# Mutating a minibinder against elongation factor P

Target, elongation factor P from Eubacteriales: MDNDTYEQFPIRGDIIGDNVRFLKEGTICQVVSHQGEIFLVELPIKVELLVTVCEPAVKGDTATNATKLATVETGAEIRVPLFINQDDVIRIDTRDGQYEERVRN

Starting minibinder, 88 residues: QNSPSWYLEVPPPEELKAMRKAMSKEEKIALLRRGYAVLEKKDSKSAREIRASILRRIRRIEAGEDDEDDEEDGVGYYKLKAFEENNQ

Predicted complex (target, then binder):
Amino acid sequence: MDNDTYEQFPIRGDIIGDNVRFLKEGTICQVVSHQGEIFLVELPIKVELLVTVCEPAVKGDTATNATKLATVETGAEIRVPLFINQDDVIRIDTRDGQYEERVRN
Amino acid sequence: QNSPSWYLEVPPPEELKAMRKAMSKEEKIALLRRGYAVLEKKDSKSAREIRASILRRIRRIEAGEDDEDDEEDGVGYYKLKAFEENNQ
């Protein structure tokens, strides 16, 4: 039962591009439209995603800029600072896929 | 070809109003200019009309006129939702 069909606008995947790896349901997108026709869809420049998998830091790494891989709720893998833990919420710049800051916990 | 994997849904009115108010004039204009550029490849009558509408909207924003009362023209906000592709 599709009660929302009249308010829904299907999007081709190529309009979204590589940023699909940061998409989750409920993400707010900016669009440009004219008389109900959408011509441009842009993801937010910053998104906040939950870290679902993140190994503890390895103490043998002494570099001040050391990073590790984390997986976020959308399935994307990104490099994060060593202090990031599983279940943290982090802000990511969608233009380059880079960690910006911890938002919570 | 491909079924759509995503669709756009209108946010609740209170949320939509807050998002429009939070977006700066510069951000709105930049988004509209990118929309204009997408349409530069099209030479149809409707594409020309849309480009003109975009420029008019930019001028209104530069003049300090807030277009919250406008219909579905220009800058909008939608929630992304994933299609279930299992039986459509």

The site consisted mainly of β-strands. The binder's first strand paired with target Phe9 and Ile11, its second ran along target Gly26 to Ser33, and its helices covered target Val32, Phe39 and Glu42. All structures and outcomes were computed predictions, and none was tested experimentally.

## Trial 1: E9Q+V75I

Binder Glu9, in the first strand, grazed target Glu7; Val75, in the second, grazed target Val31. The modelled interaction strengthened, making this variant the incumbent, or best design so far. Gln9 packed against target Gln8, and binder Val10 gained backbone pairing with target Glu7, while Ile75 stayed peripheral. Relieved charge repulsion may have helped, though neither mutation was tested alone.

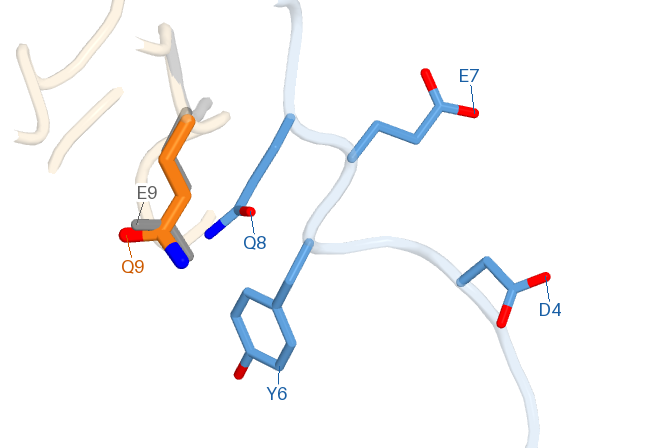
E9Q near target Glu7 and Gln8, with the old side chain gray, the new one orange and target residues blue. Only one of the repeated predictions is pictured each time, with dashes for its possible hydrogen bonds; the discussion ignores those that don't recur across predictions.

## Trial 2: L32I+I50L

On the binder's helices, Leu32 brushed target Val32, and Ile50 lay against target His34 and Phe39. The pair weakened the modelled interaction. Ile32 made no stable contact, Leu50 added target Ser33, and binder Ile54 lost target Phe39. Altered branching perhaps disturbed the helices' fit.

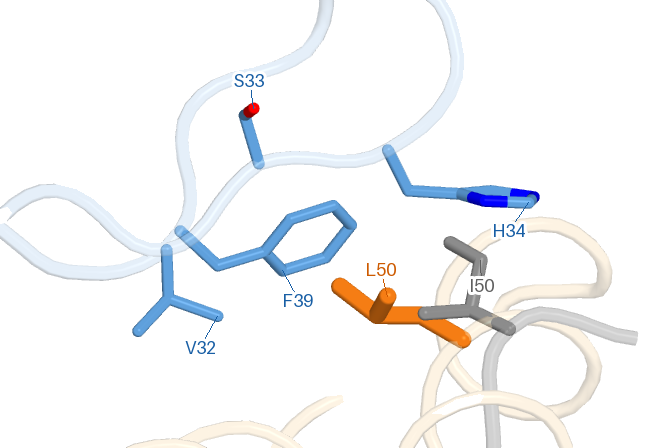
I50L beside target Ser33, His34 and Phe39.

## Trial 3: D73Y

Asp73, in a binder loop, scarcely reached target Ser33. With tyrosine there, the modelled interaction was weaker. The ring was equally peripheral, and binder Met23 lost target Gln30, but the contacts offered no clear explanation.

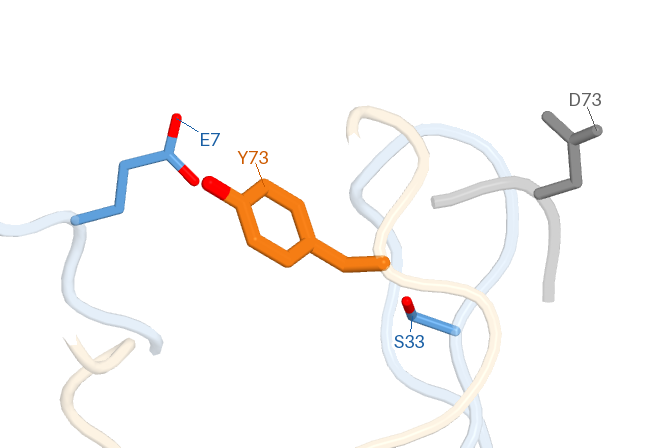
D73Y near target Glu7 and Ser33, with the old binder superimposed on the new pose.

## Trial 4: I54K+K79F

Binder Ile54, in the third helix, contacted target Phe39; second-strand Lys79 contacted target Gly26 and Ile28. The modelled interaction weakened, and the variant could not be placed reliably. A charge beside target Phe39 may have been costly, although either mutation could have been responsible.

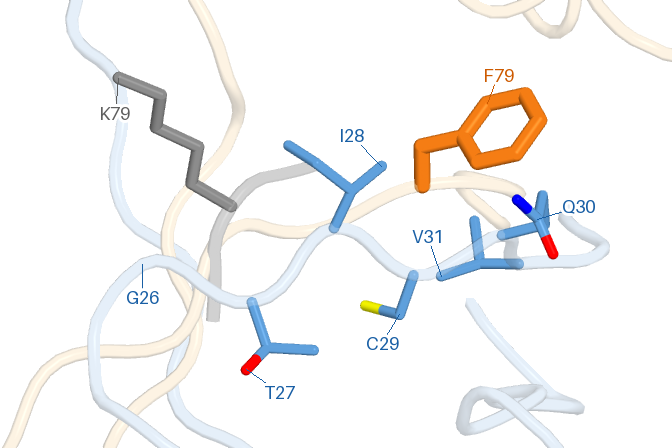
K79F overlaid on the earlier pose, near target Gly26 and Ile28.

## Trial 5: L8I+L80E

In the binder's strands, Leu8 packed against target Phe9 and Ile11, and Leu80 against target Leu23 and Thr27. The result was a weaker modelled interaction. Ile8 retained its backbone pairing, whereas Glu80 lost the backbone hydrogen bonds to target Gly26 and Thr27. A carboxylate probably suited neither the hydrophobic patch nor nearby target Glu25.

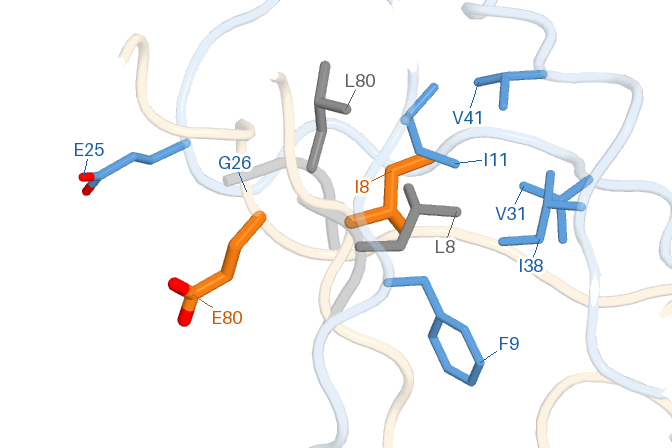
L8I+L80E with target Phe9, Ile11, Glu25 and Gly26.

## Trial 6: V10M+I50S

Binder Val10 paired with target Glu7, and Ile50 touched target His34 and Phe39. The modelled interaction was essentially unchanged, so the incumbent stayed. Met10 kept the backbone pairing, which needs no particular side chain, and Ser50 kept only target His34. The lost packing was apparently dispensable or offset.

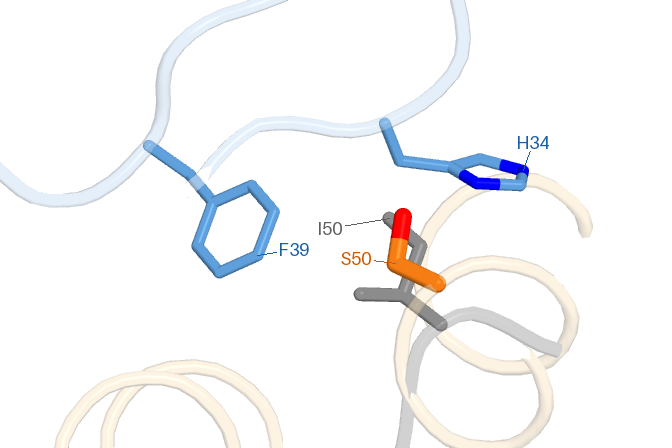
I50S beside target His34 and Phe39.

## Trial 7: S5N

Binder loop residue Ser5 lightly touched target Ile11. Asparagine left the modelled interaction about level and was not retained. It found no lasting partner, suggesting that this position contributed little.

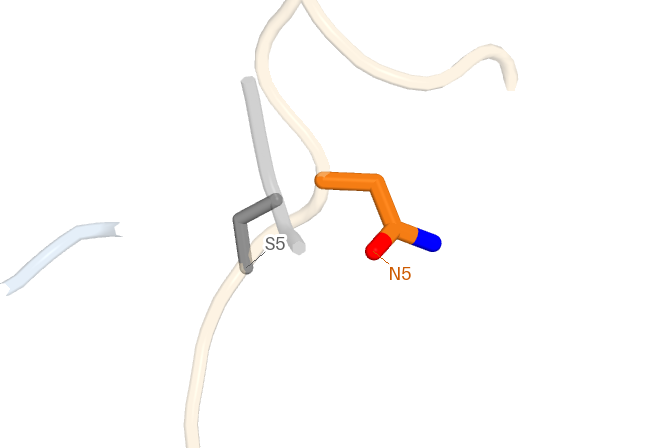
S5N, with no target residue close enough to draw.

## Trial 8: Q9L+Y78I

Binder Gln9 contacted target Gln8, while second-strand Tyr78 packed among target Phe9, Val31 and Ile38. Replacing both made the modelled interaction weaker. No dependable binding arrangement emerged. Isoleucine may have underfilled the ring's space, but its effect could not be separated from that of Leu9.

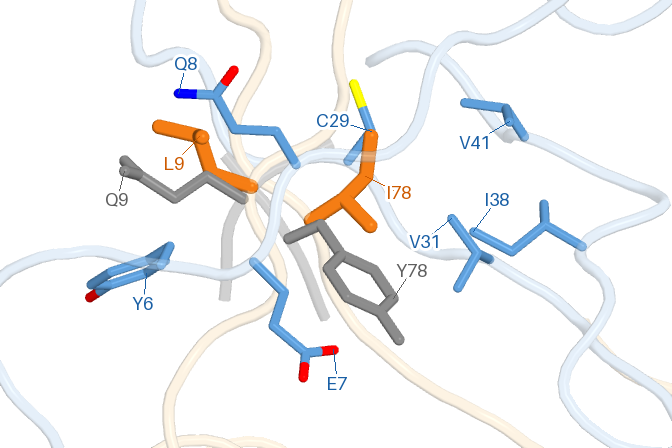
Q9L+Y78I with target Gln8, Val31 and Ile38.

## Trial 9: R34M+I75S

Binder Arg34, in the second helix, formed a salt bridge with target Glu42; Ile75 skimmed target Val31. The modelled interaction became far weaker, and the binder's placement was uncertain. Losing the charge pair, a strand-favoring isoleucine, or both could explain this.

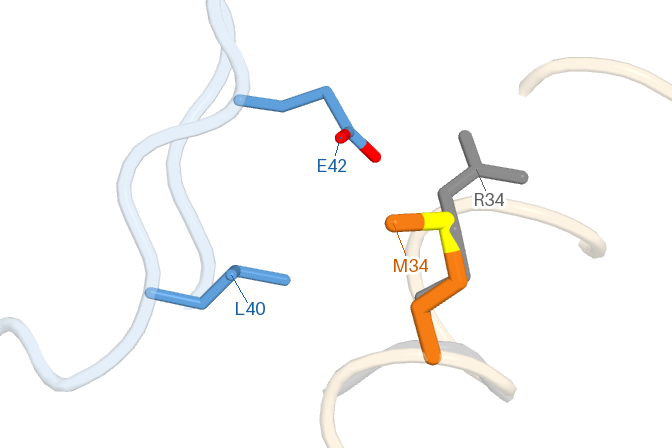
R34M overlaid on the earlier pose, near target Leu40 and Glu42.

## Trial 10: R34K+L80V

Binder Arg34 bridged to target Glu42, and Leu80 rested on target Leu23 and Thr27. The modelled interaction held steady, leaving the incumbent in place. Lys34 preserved the salt bridge, while Val80 kept its backbone bonds and packed against target Leu23 and Cys29. Conserving charge and hydrophobicity seemed sufficient.

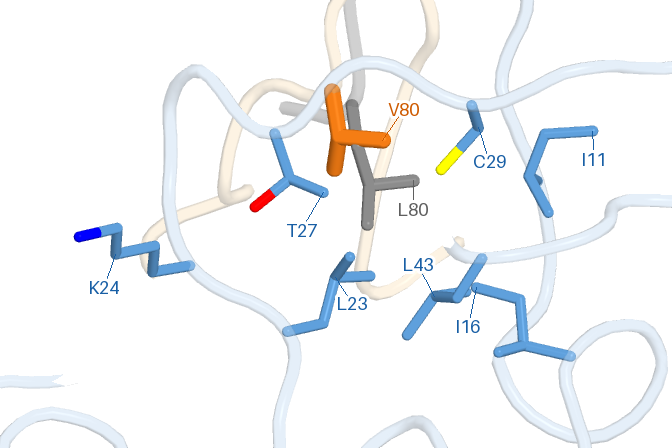
L80V among target Leu23, Thr27 and Cys29.

## Trial 11: I50W+S53W

In the binder's third helix, Ile50 contacted target His34 and Phe39, and Ser53 just reached that histidine. No appreciable change in the modelled interaction followed, and neither mutation was kept. Both tryptophans packed against these target residues, and Trp50 hydrogen-bonded to target Gln35. The contacts did not explain why broader coverage brought no gain.

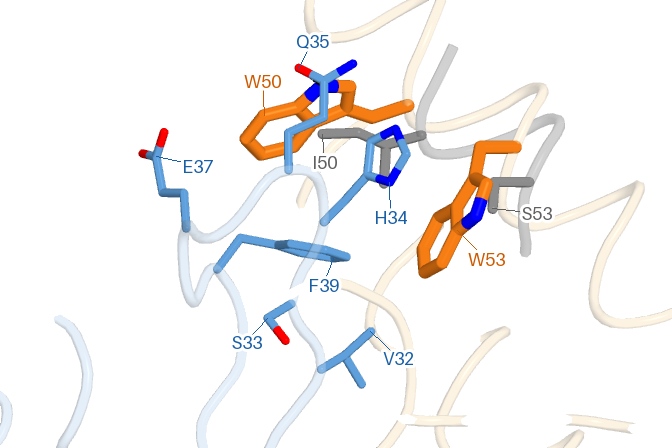
I50W+S53W around target His34, Gln35 and Phe39.

## Trial 12: G74V

Binder loop residue Gly74 shared a backbone hydrogen bond with target Ser33. Valine strengthened the modelled interaction and entered the incumbent. Val74 only brushed target Ser33 and His34, but binder Trp6 moved from target Ile16 and Val20 to Leu23 and Lys24, and binder Leu8 gained target Cys29. The benefit may have been indirect, through a stiffer loop.

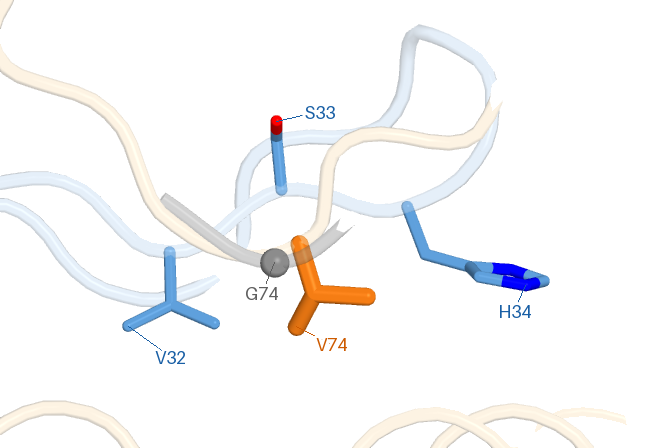
G74V beside target Val32, Ser33 and His34.

## Trial 13: F83V

Phe83, late in the binder's second strand, leaned on target Gln8. The modelled interaction weakened sharply. Val83 had no persistent contact, and binder Gln9 and Pro12 lost target Tyr6. In this arrangement, valine was probably too short to replace the ring.

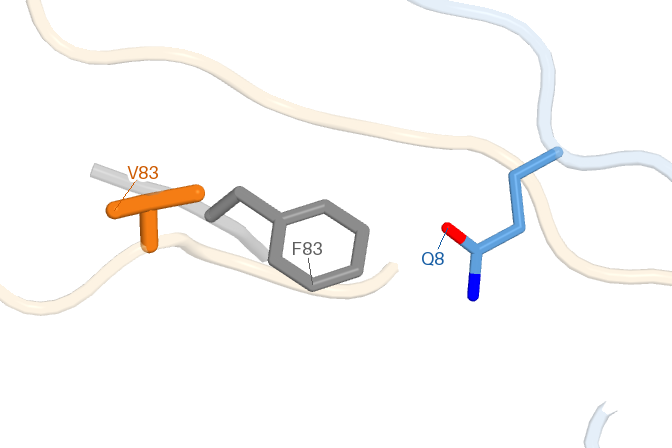
F83V near target Gln8.

## Trial 14: G76L

Gly76, in the binder's second strand, made marginal contact with target Val31. Leucine gave a much weaker modelled interaction, with no trustworthy placement. Its branched, nonpolar bulk may have obstructed strand pairing.

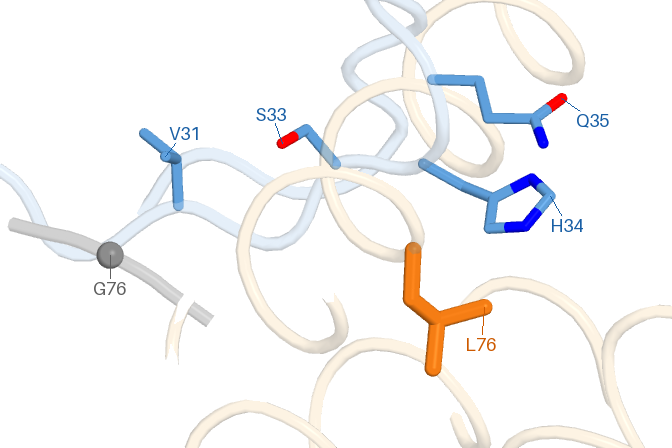
G76L overlaid on the earlier pose, near target Val31 and Ser33.

## Trial 15: G76E+F83V

Binder Gly76 grazed target Val31, and Phe83 contacted target Gln8. Together, the mutations made the modelled interaction stronger, and both were carried forward. Glu76 paired through its backbone with target Ser33, Val83 packed against target Glu25, and binder Leu32 gained target Val32. Because F83V alone had been strongly unfavorable, Glu76 probably supported a different strand alignment that accommodated valine.

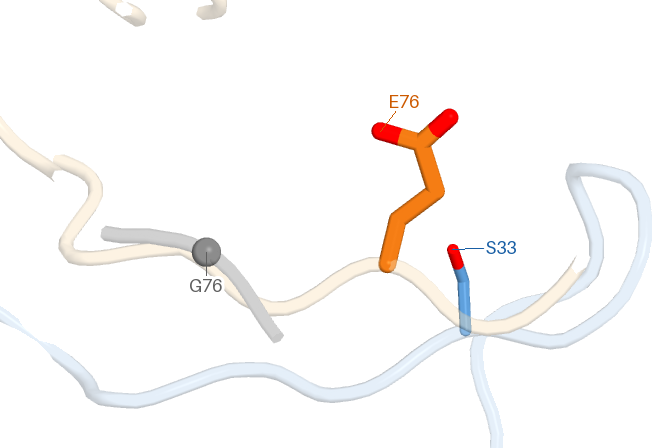
G76E near target Ser33, with the old binder superimposed on the new pose.

## Trial 16: E76H

Binder Glu76 was backbone-bonded to target Ser33. With histidine, the modelled interaction was far weaker. The binder shifted: His76 paired with target Val31 while still hydrogen-bonding to target Ser33, and binder Leu8 lost target Cys29 and Val31. The strand appeared to slip toward its starting alignment.

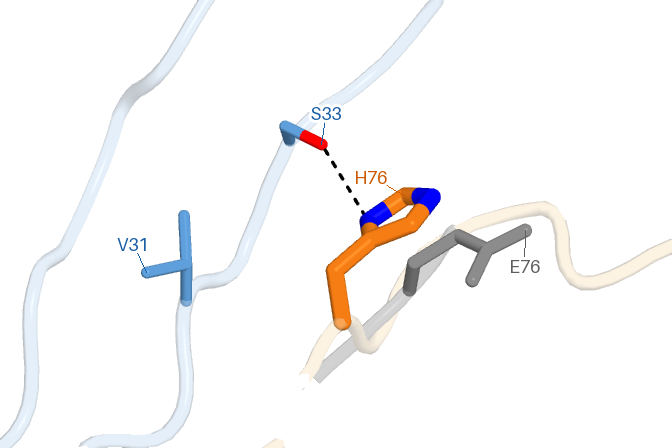
E76H near target Val31 and Ser33, with the old binder superimposed on the new pose.

## Trial 17: L32K

Leu32, in the binder's second helix, sat against target Val32. Lysine greatly weakened the modelled interaction. It held no stable contact, and binder Ile50 and Ile54 both lost target Phe39. The charge likely disrupted this hydrophobic cluster.

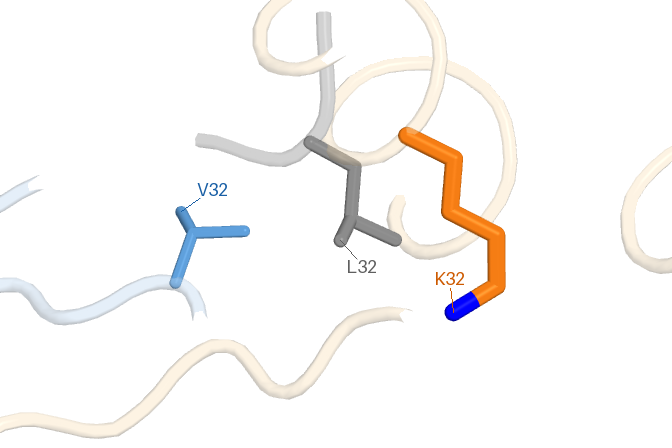
L32K beside target Val32.

## Trial 18: L8R+I75F

Binder Leu8 nestled among target Ile11, Cys29 and Val31, and Ile75 touched target His34. The modelled interaction came out weaker. Arg8 retained only its backbone pairing with target Phe9, while Phe75 added target Phe39. Lost nonpolar packing at position 8 plausibly outweighed that addition.

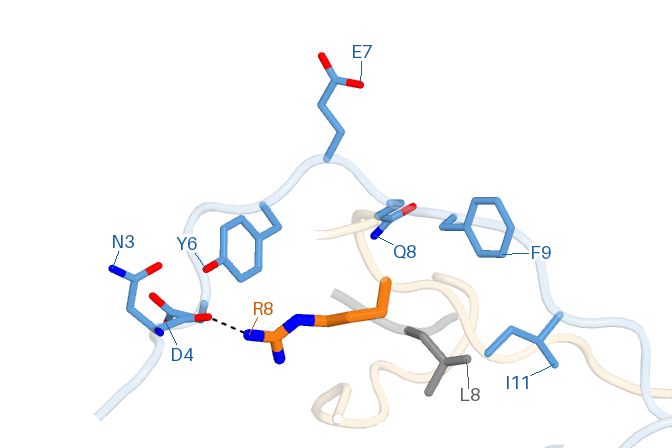
L8R near target Glu7, Phe9 and Ile11.

## Trial 19: L8M+M23Y

Binder Leu8 occupied the same patch, and loop residue Met23 hardly reached target Gln30. A far weaker modelled interaction resulted. Met8 packed against target Phe9, Ile11 and Ile38, and Tyr23 against target Gln30, but the binder moved and its Val10 lost backbone pairing with target Glu7. Either side chain could have driven the displacement.

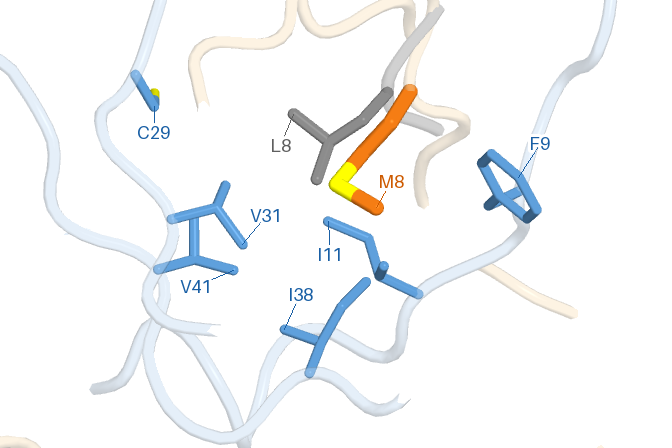
L8M among target Phe9, Ile11, Val31 and Ile38.

## The final design: E9Q+G74V+V75I+G76E+F83V

The best design came from trial 15: QNSPSWYLQVPPPEELKAMRKAMSKEEKIALLRRGYAVLEKKDSKSAREIRASILRRIRRIEAGEDDEDDEEDVIEYYKLKAVEENNQ

Its modelled interaction was far stronger than the starting design's, and its interface was predicted with confidence. The second strand's pairing had shifted by two residues: target Ser33, Val31 and Cys29 now paired with binder positions 76, 78 and 80, instead of 74, 76 and 78.

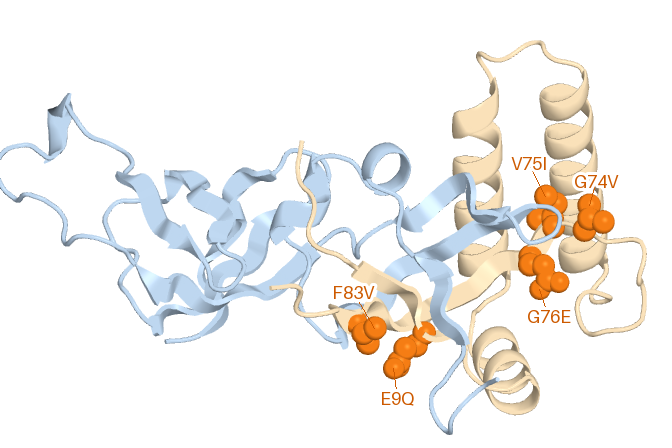
The final complex, with the target pale blue, the binder pale orange and the mutated side chains as orange spheres.

## What this target wants from a binder

The predictions favored backbone pairing along both target segments, Glu7 to Ile11 and Gly26 to Gln35, supported by hydrophobic binder residues Trp6, Leu8, Tyr78 and Leu80. On the binder's helices, they favored Leu32 against target Val32, and probably a nonpolar residue at 54 against target Phe39 and a positive charge at 34 facing target Glu42. Valine was preferred to glycine at binder position 74, while Gln9 with Ile75, and Glu76 with Val83, were favored as pairs.

The predictions disfavored lysine at binder position 32, tyrosine at 73, leucine or histidine at 76, and Val83 without Glu76. Paired mutations also argued, less directly, against charges at 8, 54 and 80. Extra bulk at 50 and 53 added contacts without strengthening the modelled interaction.